A minibinder against a TolC family protein

The binder covers a helical surface of a TolC family protein. Glycine, alanine and serine make up much of the middle of this patch, with valine and isoleucine beside them and charged residues around the edges.

Target sequence: MSGEARQEGGAVPSPLPALSADALRAASAEVIRATAELERSARVLAEVRFELDTQEAERIAAGIEGKNESERKANLRLQLSEKYAELSGAEIGAAGARADLDIAKVRLDCLRFQLRLLEVQAGGRA

Starting binder, 63 residues: MSKEEFKKALEKLKSKHPEISESELDRILAQVDKGASLEENLLAIRFYFKQHNGLDLDEDDFR

This is the structural model for those sequences.
């Protein structure tokens, strides 16, 4: 990391040369990648939920021990604890993929706004 | 679940798998079910990394 006064600062304000076709291409590619990952993560989550729902139905049909409904629900949860852990992991994955996509969209939008600003500064019209 | 014990487990995981990014661990910490037991949350993390990174973790990765 440079310690010089000019490390990342520019002199006087001017149209932003940091905006580039490569930066736009990279930001667009990240939106595409993040969209695909969210779709994959959502599919994993849906599969885990379906498997858990199926196993719950099977355990309920076979009978669950317990004095009352609250105790029976707790026993069901314990019997399926590994599946509930898998659901939690899938939910973490989907939530992270959503956040990544949201961030990627904001970053792309920021570059698009910079382009519009440069067009205005150069006398163009967006 | 103790947040400090969970953080220690994640630190051990990171030390053994330095390819795991700090930002990924921070998001996991923020999103984990704090009402669940430590053991349950560690199983959730093992499933997460298996599904998303193809990384097979076991209990020793958290110790």
């Amino acid at each position: 990391m440079s310690g010089e006064a000019r490390q990342e600062g520019g002199a006087v304000p001017s149209p932003l040369p940091a905006l580039s076709a490569d930066a736009l291409r990279a930001a667009s590619a990240e939106v595409i990648r993040a969209t695909a990952e969210l779709e994959r993560s959502a599919r994993v989550l849906a599969e885990v939920r379906f498997e858990l729902d199926t196993q719950e139905a099977e355990r309920i049909a076979a009978g669950i021990e317990g004095k009352n409904e609250s105790e029976r629900k707790a026993n069901l949860r314990l019997q399926l604890s590994e599946k509930y852990a898998e659901l939690s992991g899938a939910e973490i994955g989907a939530a992270g993929a959503r956040a990544d996509l949201d961030i990627a969209k904001v970053r792309l939008d920021c570059l698009r706004f910079q382009l519009r600003l440069l067009e205005v500064q150069a006398g163009g019209r967006a | 679940m103790s947040k400090e014990e969970f953080k220690k487990a994640l630190e051990k995981l990171k030390s053994k798998h330095p390819e795991i990014s700090e930002s990924e661990l921070d998001r996991i910490l923020a999103q984990v079910d704090k009402g669940a037991s430590l053991e349950e949350n560690l199983l959730a993390i093992r499933f997460y990394f298996k599904q998303h990174n193809g990384l097979d973790l076991d209990e020793d990765d958290f110790r």

Every structure and outcome here is computed, and none is measured. Each mutant carries changes to the binder and is compared with the template, the best design up to that point.

At the start, the binder's helix 3 lies along the patch, placing E40, L43, A44, F47, Y48, Q51 and H52 against the target. Helix 2 contributes R27 and Q31.

What happens with V32I, F47L and Y48T?

Prediction: A large loss, with no reliable pose. Binder V32, in a loop, only grazes target I92, but F47 rests on target E86 and Y48 covers target G89, I92 and G93. Glycines leave room for a flat ring to approach the backbone, so removing both rings may be the cause.

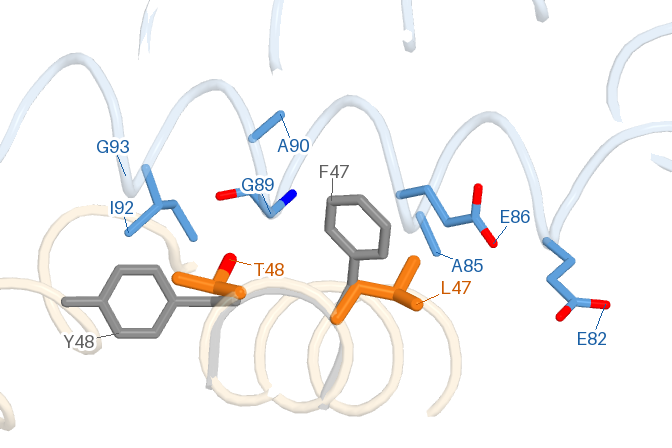
F47L and Y48T near target E86, G89 and I92, overlaid on the template's pose, with old side chains gray, new ones orange and target residues blue. The close-ups each come from a single predicted structure, whose polar contacts are dashed; the text follows the consensus of the predictions, so the two can differ.

How does a mutant with D33L, E40D and F47L fare?

Prediction: It is strongly disfavored, and the calculation cannot place it confidently. Binder loop residue D33 has no stable contact to lose. Aspartate keeps the charge of E40 but may be too short for its salt bridge with target R77, and the F47 ring is gone too.

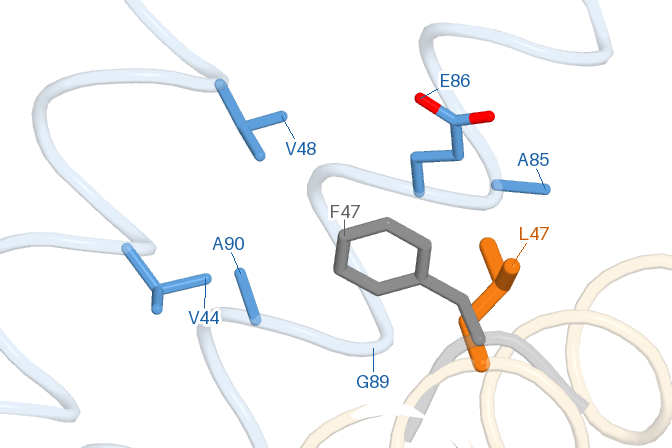
F47L overlaid on the template's pose, near target V44, V48 and E86.

What do E22Q, S23D and A36M do?

Prediction: A gain, and this mutant becomes the template. Binder positions 22 and 23, in helix 2, have no lasting target contact before or after. In the loop, methionine reaches target S88 where alanine made no steady contact, and binder E40 now also touches target S81. The longer side chain is the likeliest contributor, though it is not tested alone.

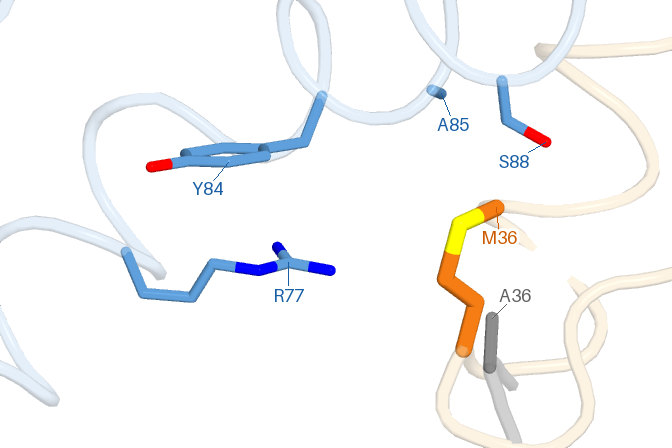
A36M beside target Y84, A85 and S88.

What follows from M36N, E40G and Q51L?

Prediction: Predicted binding is reduced. Asparagine loses the contact with target S88, and glycine gives up target R77 and S81. Leucine trades the backbone hydrogen bond of Q51 to target R40 for packing on target V44, V48, E86 and A90. The pose shifts and binder F47 leaves both valines, so the new packing may partly just replace the old.

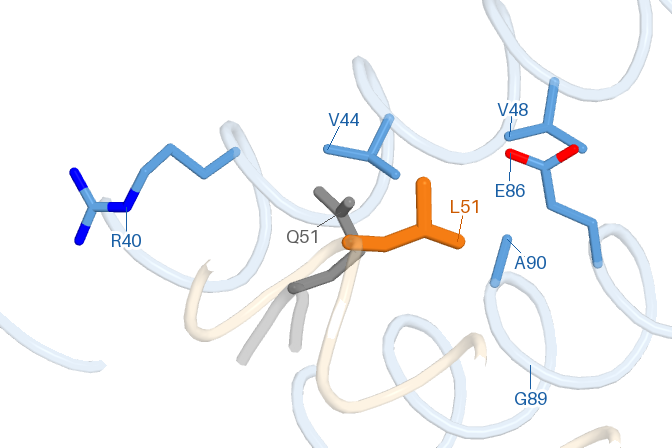
Q51L among target R40, V44, V48 and A90.

How do E40S and Y48W compare with the template?

Prediction: They underperform badly in silico, leaving the pose uncertain. Serine cannot form the salt bridge to target R77. Tryptophan stays aromatic but may be too bulky for the place tyrosine occupies over target I92 and G93.

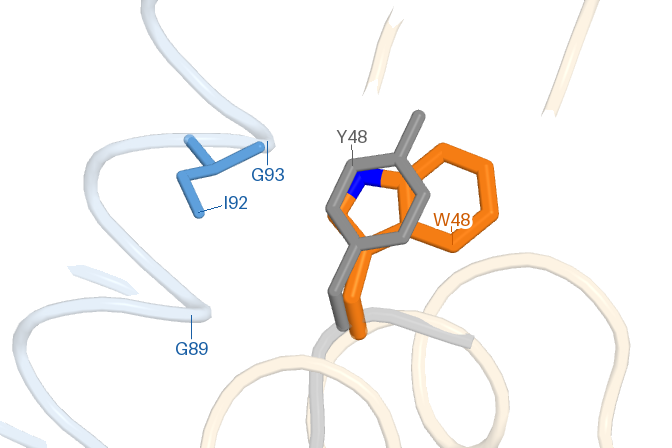
Y48W near target G89, I92 and G93.

What is the effect of R27F, F47M and H52R?

Prediction: The calculation disfavors them. F27 packs on target I92, A95 and G96 but forfeits the salt bridge to target D100. M47 keeps only target E86, whereas the ring also covered V44, V48, G89 and A90. R52 replaces histidine's hydrogen bonds to target E37 and R40 with salt bridges to target E37 and D100 and a bond to the G93 backbone, apparently not enough to compensate.

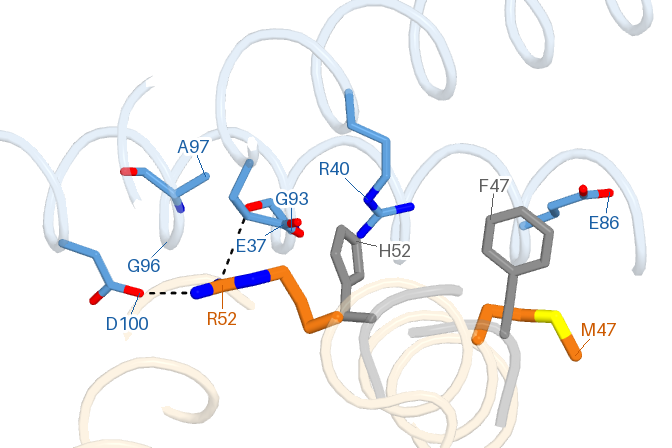
H52R and F47M with target E37, R40, E86 and D100.

What about Q51N with H52N?

Prediction: Predicted binding is essentially unchanged, and the template stays. Both asparagines hydrogen-bond to target R40, while the contacts these positions made with target V44, E37 and G93 disappear. This end of helix 3 seems to tolerate smaller polar residues.

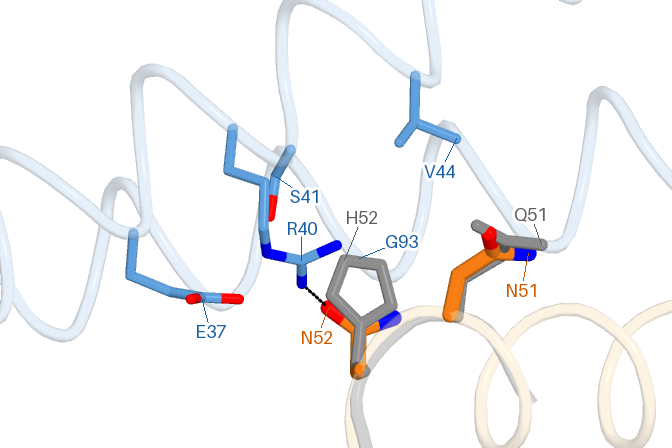
Q51N and H52N near target E37, R40 and V44.

How does the binder respond to A44G and F47L?

Prediction: With a large loss and no dependable pose. Glycine removes the methyl group lying on target A85 and S88 and can loosen a helix. Leucine probably covers less than the F47 ring, which spans from target V44 and V48 to G89 and A90.

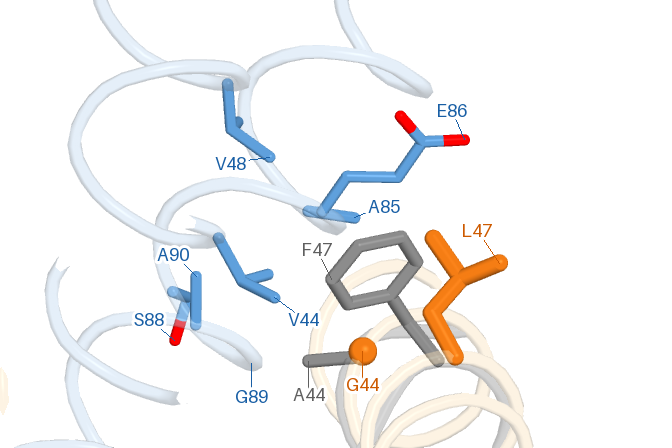
A44G and F47L overlaid on the template's pose, near target V44, A85, S88 and G89.

What comes of R27E, L43I and Y48D?

Prediction: Predicted binding drops sharply, and no pose is trustworthy. Glutamate puts a negative charge where arginine paired with target D100, and aspartate puts another where tyrosine lay on target I92 and G93. The change at binder 43, which sits on target A85, is chemically mild and cannot be judged in this company.

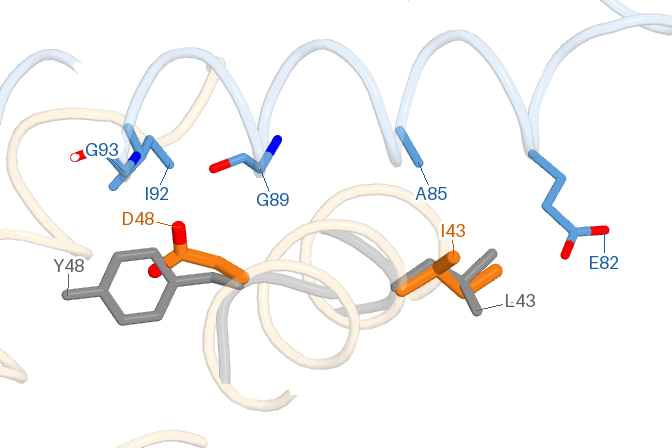
Y48D and L43I overlaid on the template's pose, near target A85, I92 and G93.

How do Q31L and L43I fare?

Prediction: The pair is favored and joins the template. Binder Q31 only brushed target I92 and A95, whereas leucine settles on I92, a good nonpolar match. I43 keeps target A85 and adds E82, although binder A44 loses A85. Closer packing at either changed position could account for the gain.

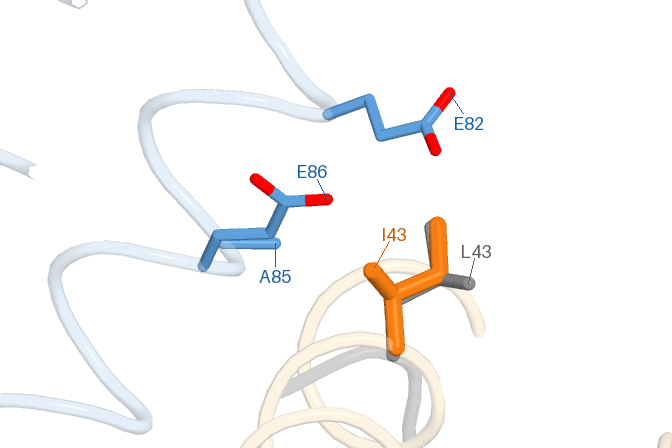
L43I beside target E82, A85 and E86.

What happens with R27A, I28L and E40A?

Prediction: A large loss, without a credible pose. The alanines remove the salt bridges to target D100 and R77, at opposite ends of the patch, along with the hydrogen bond from R27 to the backbone of target G96. Binder I28, in helix 2, scarcely meets target I92, so the lost charges seem the likelier cause.

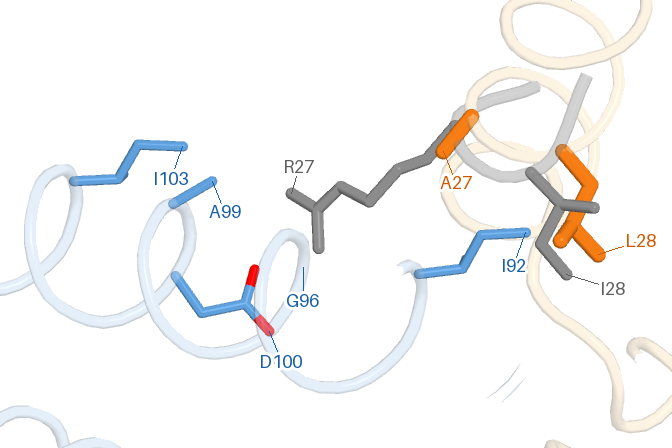
R27A and I28L overlaid on the template's pose, near target I92, G96 and D100.

What is the result of R27K with F47I?

Prediction: The mutant falls far behind in silico, and its placement is unresolved. Lysine keeps the charge but lacks arginine's branched tip, suited to bonding with both target G96 and D100. Isoleucine is nonpolar, yet may not fill the ring's place between target V44 and A90.

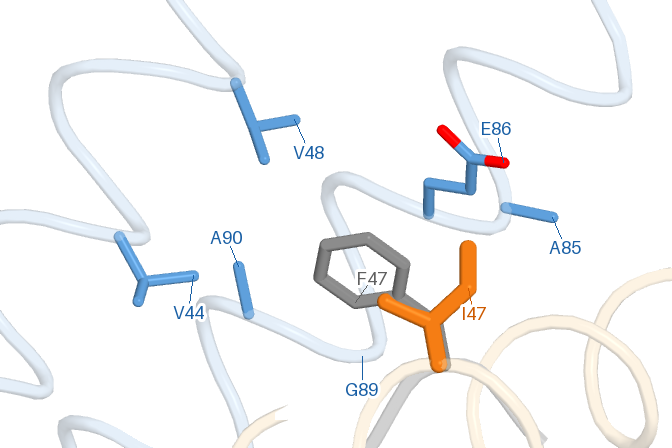
F47I overlaid on the template's pose, near target V44, V48 and A90.

What do I28H and A44D do?

Prediction: They are heavily disfavored, with no convincing pose. Histidine brings polarity to a marginal contact with target I92. Aspartate forces a larger, charged group into alanine's close contact with target S88, where it may be poorly solvated.

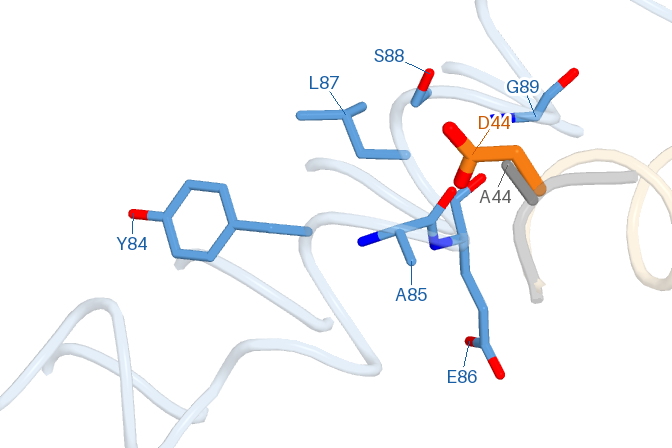
A44D overlaid on the template's pose, near target A85, S88 and G89.

How do E40K and I43L compare?

Prediction: Predicted binding is reduced. Lysine still touches target S81 but cannot pair with the like-charged target R77. Leucine, back at binder 43, only skims target E82 and A85, where isoleucine packed. Both changes may contribute.

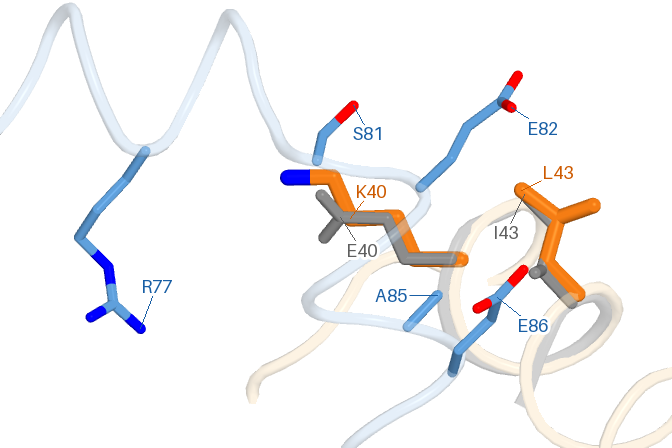
E40K and I43L with target R77, S81, E82 and A85.

What follows from E40D, A44L and F47E?

Prediction: A steep loss, and the model finds no secure pose. Aspartate shortens the reach toward target R77, and leucine may crowd target S88. Glutamate replaces the ring with a charge, amid nonpolar residues and beside the like-charged target E86.

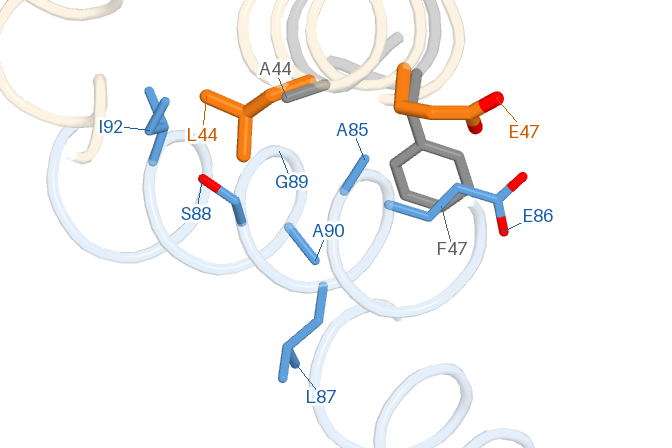
F47E and A44L overlaid on the template's pose, near target E86, S88 and A90.

What is the effect of R27N, M36I and H52N?

Prediction: The mutant underperforms by a wide margin, its pose in doubt. N27 cannot form a salt bridge with target D100, and isoleucine may not reach target A85 and S88 as methionine does. Binder H52 bonds to target E37, but H52N was tolerated earlier alongside Q51N, which points toward the other changes.

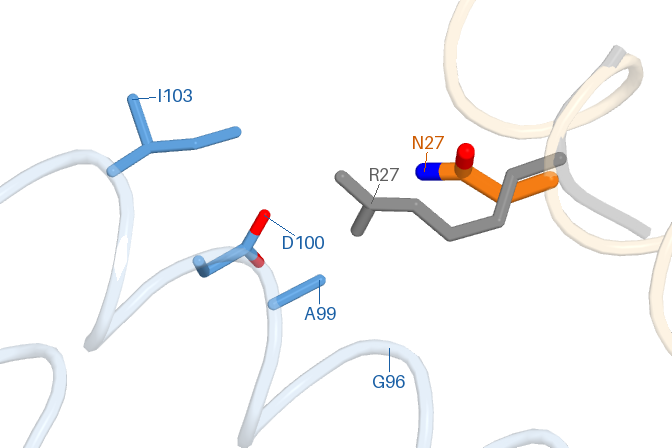
R27N overlaid on the template's pose, near target G96 and D100.

What about I28A with F47W?

Prediction: A large loss, again with no reliable placement. Tryptophan may overfill the space that phenylalanine occupies between target V44, V48 and G89. Binder I28 has little contact with the target, but shrinking it could disturb the binder's own packing.

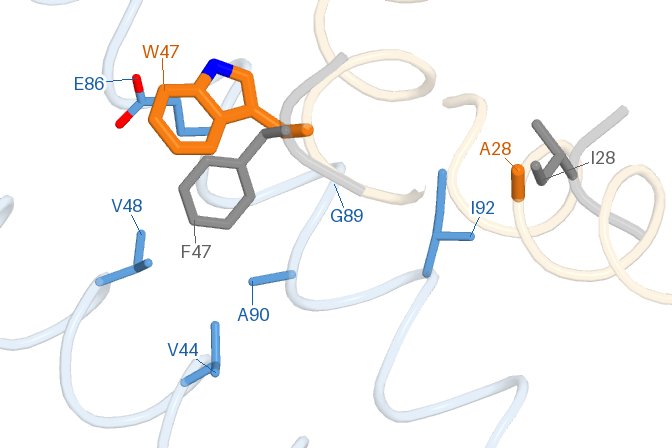
F47W and I28A overlaid on the template's pose, near target V44, G89 and I92.

How do I45M, Y48F and Q51S fare?

Prediction: They are strongly disfavored. In helix 3, M45 loses a faint contact with target I92. F48 still covers target I92 and G93 and adds G89, while S51 keeps the backbone bond to target R40. These local contacts do not explain the loss. The pose shifts, however, and binder E40 parts from target R77 while binder M36 and A44 leave target S88.

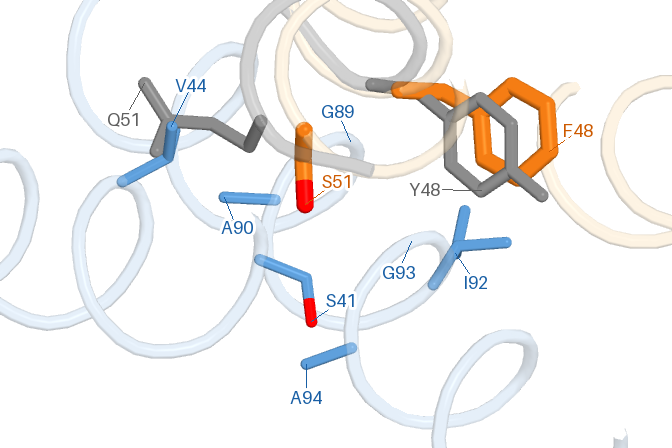
Q51S and Y48F near target S41, V44, I92 and G93, with the template laid onto the mutant's pose.

What happens with E40L and Q51F?

Prediction: Predicted binding is reduced. F51 keeps both the contact with target V44 and the bond to target R40, which needs only the backbone. L40 packs on target S81 and A85 but gives up R77, and binder M36 slips off target S88. The added nonpolar contact apparently does not repay these losses.

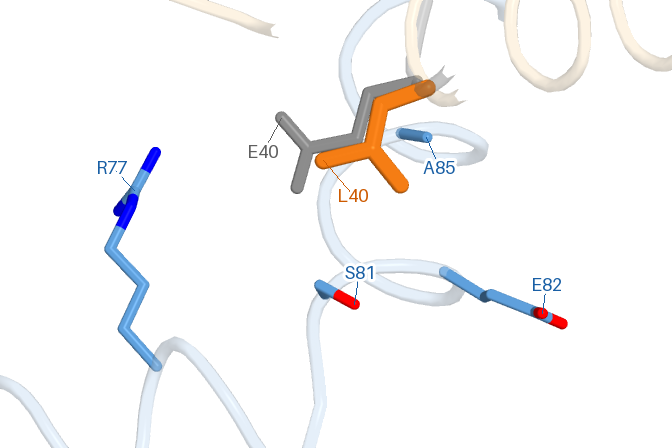
E40L beside target R77, S81 and A85.

The best design carries E22Q, S23D, Q31L, A36M and L43I. It has a confidently modelled interface and far outperforms the start in silico.

Final binder: MSKEEFKKALEKLKSKHPEISQDELDRILALVDKGMSLEENLIAIRFYFKQHNGLDLDEDDFR

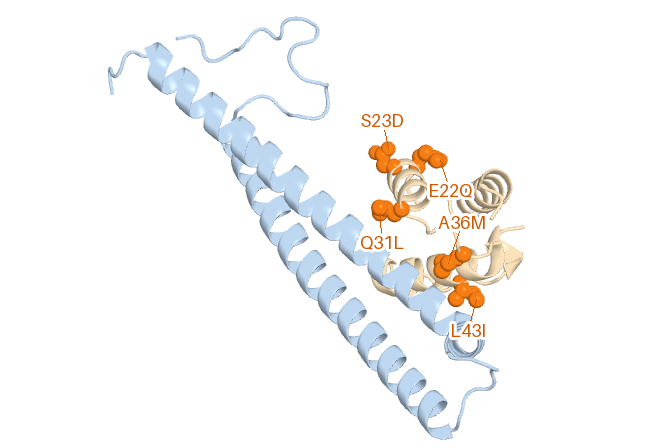
The final complex, with the target pale blue, the binder pale orange and the side chains that differ from the start as orange spheres.

Against this target, the predictions favor a nonpolar center held between salt bridges, though every mutant combines changes and each position's role is inferred. At the center, binder F47 spans target V44, V48, E86, G89 and A90, binder Y48 covers target I92 and G93, and the small binder A44 sits on target S88. Around them, the calculation favors binder L31 on target I92, M36 on target A85 and S88, and I43 on target E82 and A85. At the edges, it favors arginine at binder 27 for target D100 and glutamate at binder 40 for target R77. Binder positions 51 and 52, near target R40 and E37, appear more forgiving and accept asparagine.

The predictions argue against replacing either ring, even with another aromatic, against glycine, bulk or charge at binder 44, and against shortening, neutralizing or reversing the charged side chains at binder 27 and 40.